A phenylalanine midway along a largely hydrophobic helix marked the centre of this site, with a run of valines beyond it and a few basic side chains at the margins. The target was a limonene-1,2-epoxide hydrolase domain-containing protein from Mycobacteriales, and the binder was a helical minibinder of 87 residues.

Target sequence: MTSQNPADLVRHFLTALARGDVDAALADVNDDIVYTNVSLPTVRGMRRFAPVMRKLNSPGIGFDVEFLSVAADGVVVLTERLDELRAGPLKIRFWVCGRFEVRDGQIVVWRDYFDFFDCTKGFARAVVGVVVPGLNRSFHGVG

Starting binder: SNREEFRELVELFAMMLANLREQGGSVLKDMEDLVVEFGRAEGLSEEDIQAWLESEEFAGIDYAGDPLLVAEALLRLLNEDSGGWFN

Every structure here was computed, not measured, as was every judgment of whether an edit strengthened, weakened or preserved binding. At the start, the binder's first helix lay against that phenylalanine, target F123, its second followed the target from A124 to N136, and its fifth reached the region around target P89 and L90.

The first trial made L20Y in the binder's first helix, where leucine rested on target F117 and T120. Following this edit, the complex showed greatly improved predicted binding, and the variant became the current lead. Tyrosine kept both partners and reached target K121, while binder F13 shifted toward target L90 and I92. The longer, flat side chain probably covered this patch better, with a polar tip suited to the neighbourhood of a lysine.

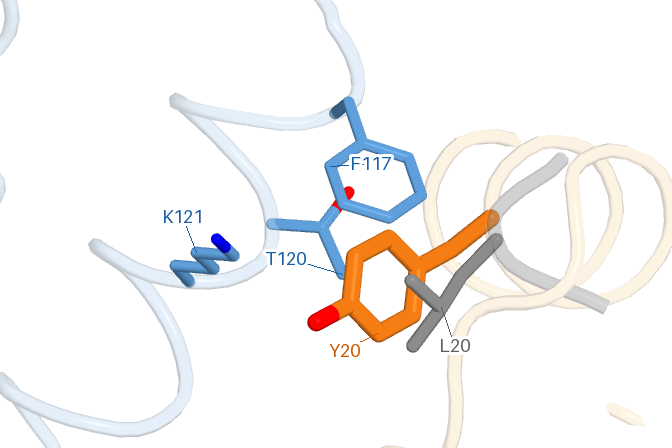
Binder edit L20Y beside target F117, T120 and K121, with the old side chain gray, the new one orange and the target's residues blue. Only one of the repeated predictions is pictured each time, with dashes for its possible hydrogen bonds; the discussion ignores those that don't recur across predictions.

The second trial combined M16Y with W85N. Binder M16 touched target C119 and T120, with a backbone hydrogen bond to the latter, and binder W85 lay in a loop over target G60, A87, G88 and P89. The computed consequence was a large loss of binding. The variant could not be placed reliably on the target. Losing the broad tryptophan surface or crowding position 16 could each have contributed, but the pair left this unresolved.

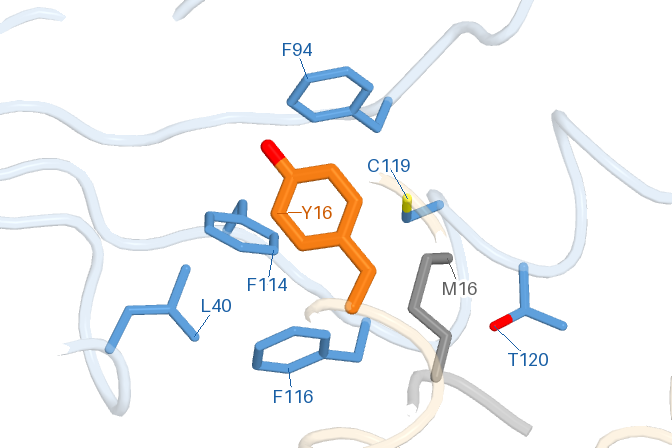
Binder edit M16Y among target L40, F94, F114, F116, C119 and T120.

Y20W exchanged the tyrosine lying on target F117, T120 and K121 for a larger aromatic. The edit was predicted to be strongly unfavorable for binding, so tyrosine stayed. Tryptophan retained those neighbours and added target A124, but binder F13 lost target L90 and I92. The bulkier ring may have disturbed the seating of the helix, although the mixed gains and losses did not explain so large a penalty.

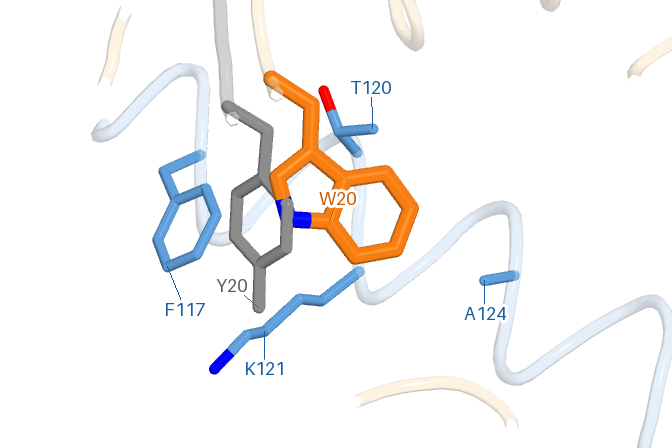
Binder edit Y20W with target F117, T120, K121 and A124.

N2D placed a negative charge at the beginning of the first helix, where asparagine only grazed target P59. Basically, it pushed predicted binding downward. Aspartate found no lasting partner, and several distant contacts disappeared, including the hydrogen bond from binder E42 to target N136. Why such a peripheral edit should have done this was unclear.

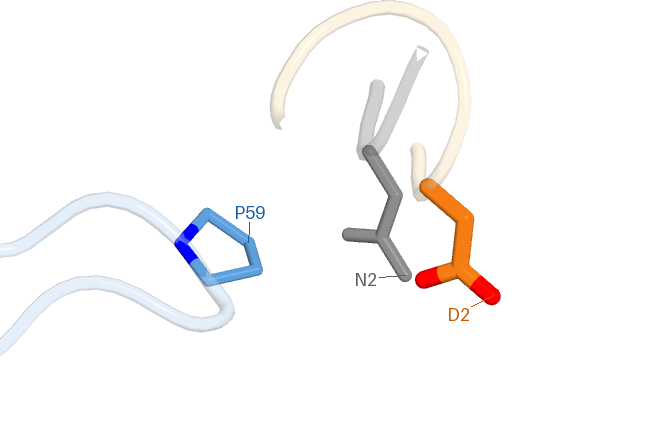
Binder edit N2D near target P59.

E42D shortened a glutamate in the second helix that leaned on target V132 and P133 and hydrogen-bonded to N136. Relative to the current lead, it seemed to strongly disfavor complex formation in the prediction. No dependable binding arrangement emerged. Since the charge was preserved, the likely causes were lost reach and aspartate's poorer fit in a helix.

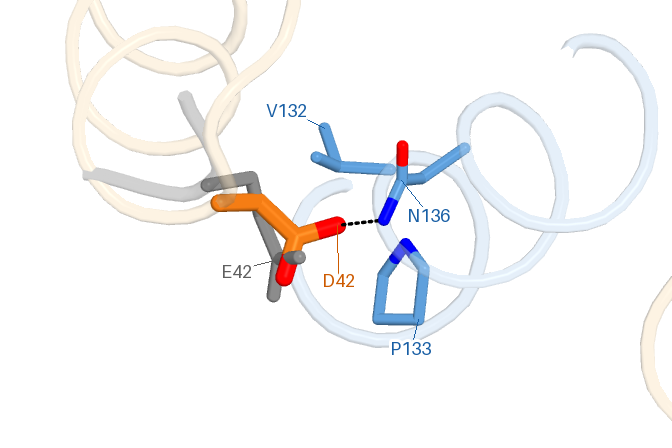
Binder edit E42D with target V132, P133 and N136.

The next trial paired L9F with E42G, replacing a first-helix leucine that touched target L90 and the same glutamate beside target V132, P133 and N136. Following these edits, modelled binding was severely impaired, and the binder's position became uncertain. Glycine removed the glutamate side chain and may have loosened the helix, while phenylalanine may have been too bulky. Neither could be blamed alone.

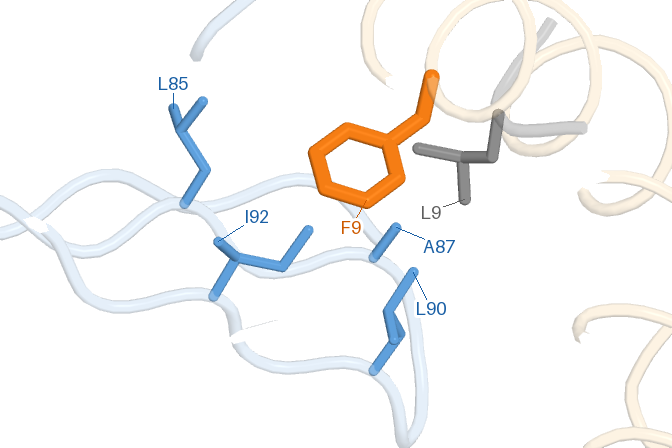
Binder edit L9F with target L85, A87, L90 and I92.

L34F enlarged a second-helix leucine seated among target A124, R125 and V128. Its predicted consequence was much weaker binding. There was no trustworthy structure to inspect, but a rigid ring plausibly did not fit where the two helices met closely.

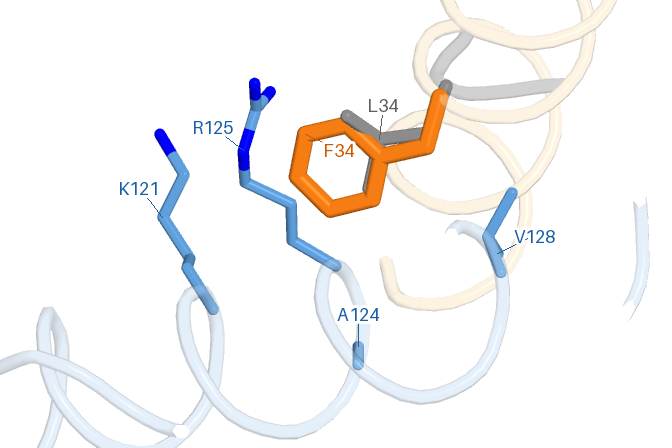
Binder edit L34F with target K121, A124, R125 and V128.

L9W and G39E came together, changing the leucine against target L90 and a second-helix glycine that just brushed target V132. The pair was computed to be highly unfavorable for binding, and the complex had no well-defined geometry. Both edits added bulk near hydrophobic target residues, and one added charge, so either might have held the surfaces apart.

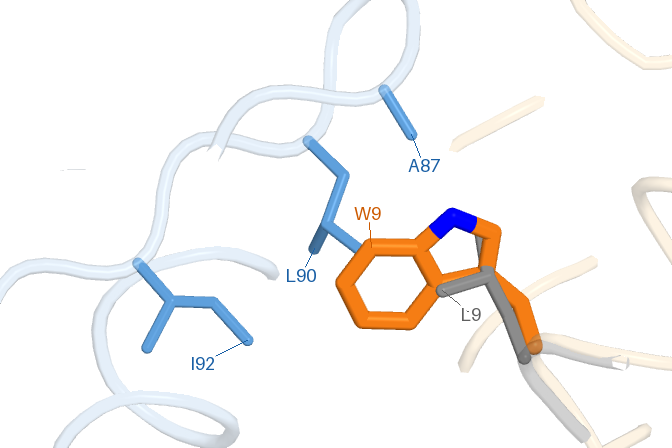
Binder edit L9W, with the variant laid onto the earlier design's pose, beside target A87, L90 and I92.

L78V and D81A trimmed two side chains in the fifth helix. The leucine had touched target P89, L90, V127 and V130, and the aspartate had sat against target V131. Together they pushed predicted binding sharply upward, and both joined Y20 in the current lead. Valine kept the leucine's partners except P89, while alanine met target V130 and made a backbone hydrogen bond to target R137. The first helix adjusted too: binder L9 moved to target A87, binder F13 to target V127, and binder M16 gained target F123. Removing a carboxylate from a hydrophobic surface may have allowed closer seating, but the credit belonged to the pair.

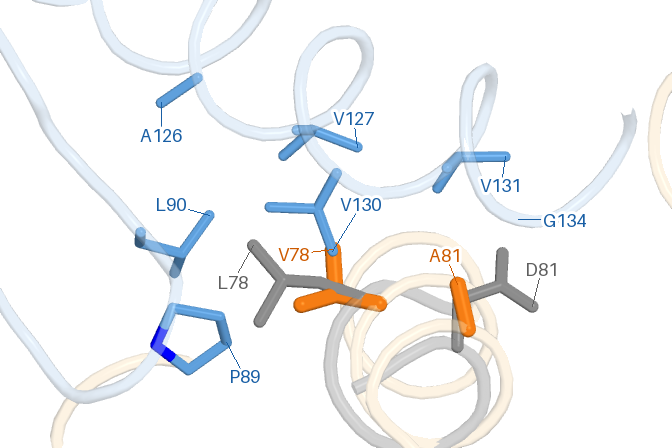
Binder edits L78V and D81A with target residues including P89, L90, V127, V130 and V131.

L9G removed the side chain that now touched target A87. Compared with the current lead, the modelled complex appeared far less favorable. Glycine held no persistent contact, and along the same helix binder F13 lost target V127 and binder M16 lost target F116. An empty space and a more flexible helix were both plausible causes.

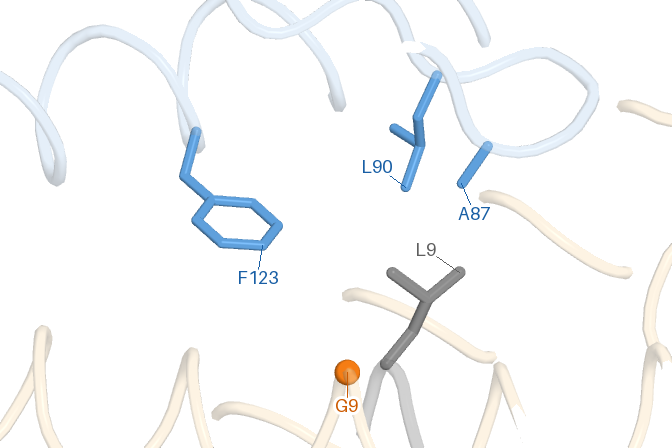
Binder edit L9G with target A87, L90 and F123.

D48V put a hydrophobic residue in the third helix, where aspartate lay against target F139. Following the edit, the complex showed essentially unchanged predicted binding, and the current lead kept its aspartate. Valine touched the same ring, suggesting that this contact did not depend much on charge.

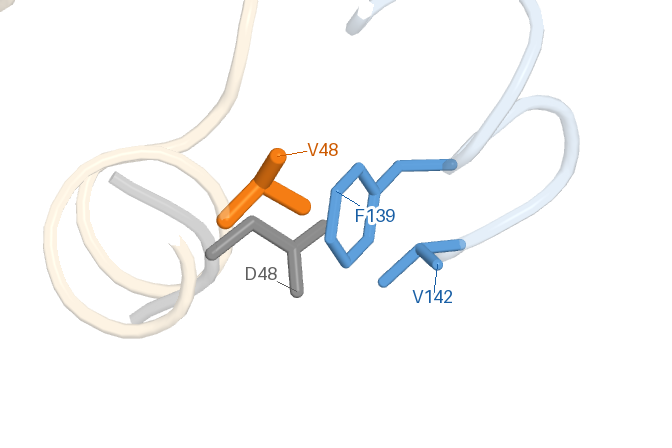
Binder edit D48V with target F139 and V142.

E5L replaced a first-helix glutamate that rested on target I61. The computed consequence was improved binding, and the edit was carried into the current lead. Leucine kept target I61 and added target A87. A nonpolar side chain probably suited these two nonpolar partners better than a carboxylate, which is costly to shield from water.

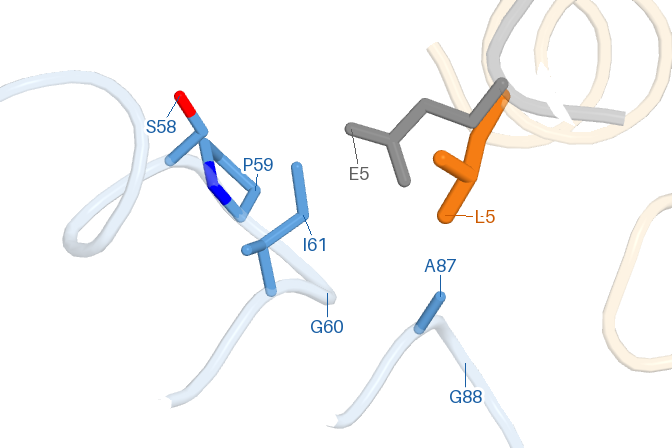
Binder edit E5L with target S58, P59, G60, I61, A87 and G88.

L34V tried a smaller residue in place of the leucine among target A124, R125 and V128. It was predicted to be unfavorable for binding. Valine retained target R125 and V128 but no longer reached A124, and binder E42 slipped off target P133. Taken with L34F, this suggested a space matched to leucine, which valine underfilled and phenylalanine overfilled.

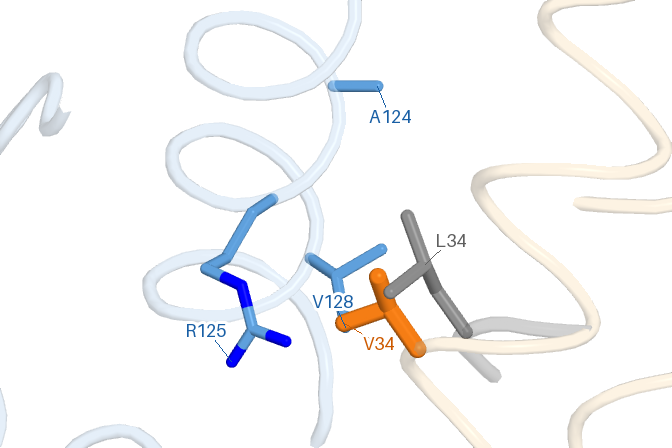
Binder edit L34V with target A124, R125 and V128.

M16W and Y20T redistributed bulk across one turn of the first helix. Methionine had touched target C119, T120 and F123, and tyrosine had covered target F117, T120 and K121. Basically, the pair moved predicted binding nowhere, and it was not kept. Tryptophan spread over target I92, F116, C119 and F123, with a backbone hydrogen bond to T120. Threonine gave up target K121 but touched F117 and also hydrogen-bonded to T120. A gain at one position may have offset a loss at the other, though neither edit was tried alone.

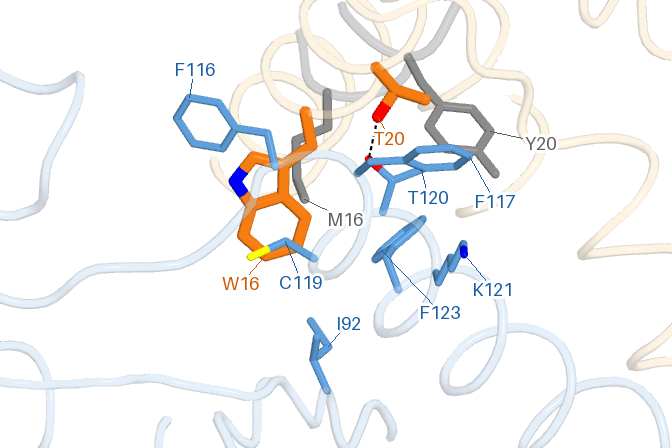
Binder edits M16W and Y20T with target I92, F116, F117, C119, T120, K121 and F123.

L9P substituted proline for the leucine beside target A87. Relative to the current lead, it seemed to weigh heavily against complex formation in the calculation. Proline made no stable contact, and binder L5, L12 and F13 lost target A87, F123 and V127, respectively. Proline cannot donate a backbone hydrogen bond, so helix distortion probably compounded the loss of the leucine.

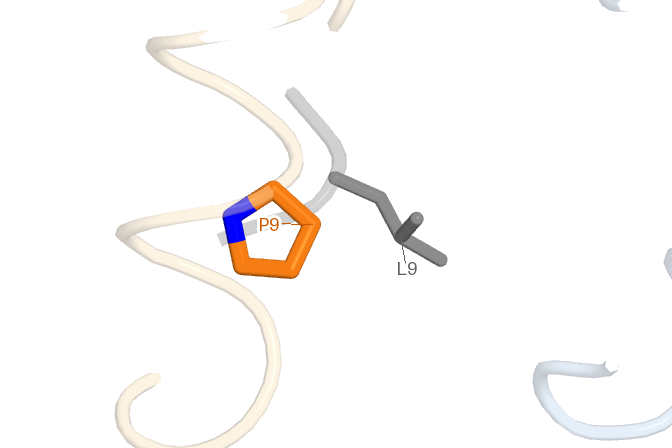
Binder edit L9P, with the old binder laid onto the new pose.

L44I changed the branching of a loop residue that lay against target N136 and F139. Following this edit, modelled binding stayed about the same, and leucine was retained. Isoleucine kept target N136 but let go of F139, which suggested that this particular contact contributed little.

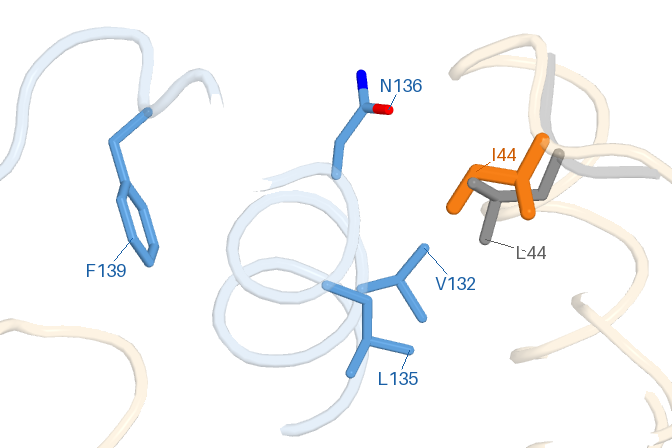
Binder edit L44I with target V132, L135, N136 and F139.

Q23V and D48E altered a first-helix glutamine touching target F117 and the aspartate on target F139. The predicted result was that binding held, and neither edit was carried forward. Both new residues kept those partners, and glutamate added a hydrogen bond to target H140. That bond brought no evident net benefit, perhaps because water competed for it at the rim of the interface.

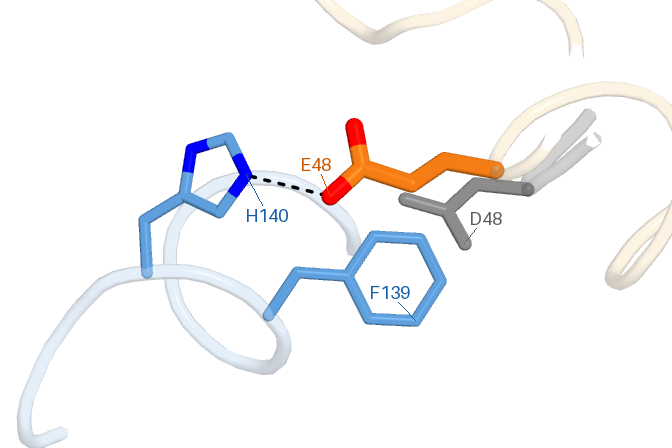
Binder edit D48E with target F139 and H140.

The best design of the series carried E5L, L20Y, L78V and D81A. Its predicted binding was far better than that of the start, and its interface was modelled with confidence.

Final binder: SNRELFRELVELFAMMLANYREQGGSVLKDMEDLVVEFGRAEGLSEEDIQAWLESEEFAGIDYAGDPLLVAEALLRLVNEASGGWFN

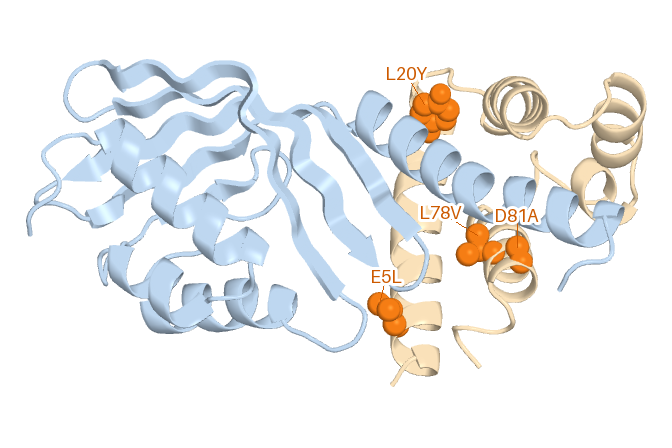
The whole final complex, with the target pale blue, the binder pale orange and the side chains that differ from the start as orange spheres.

Overall, the predictions favored a closely fitted hydrophobic surface around the target helix. Binder L12, F13 and M16 surrounded target F123, while binder M31, L34, V35 and F38 gathered around target V128. Polar contacts flanked them, with salt bridges from binder E8 to target K55 and binder E37 to target R125, though most of these positions were never varied. Among those that were, the predictions preferred leucine at binder positions 5, 9 and 34, and a glutamate at 42 long enough to reach target N136. They favored tyrosine at 20 alongside methionine at 16, with threonine and tryptophan, respectively, as a comparable pair, and the small nonpolar combination of valine at 78 and alanine at 81. Binder positions 23, 44 and 48 tolerated the edits tried without gaining from them.

The predictions argued against glycine or proline at binder position 9, tryptophan at 20, phenylalanine or valine at 34, and aspartate at 2 or 42. Aromatics at 9 and the loss of binder W85 were also suspect, though seen only in paired edits. Matching each side chain's size and polarity to its patch appeared to matter more than adding bulk or another contact.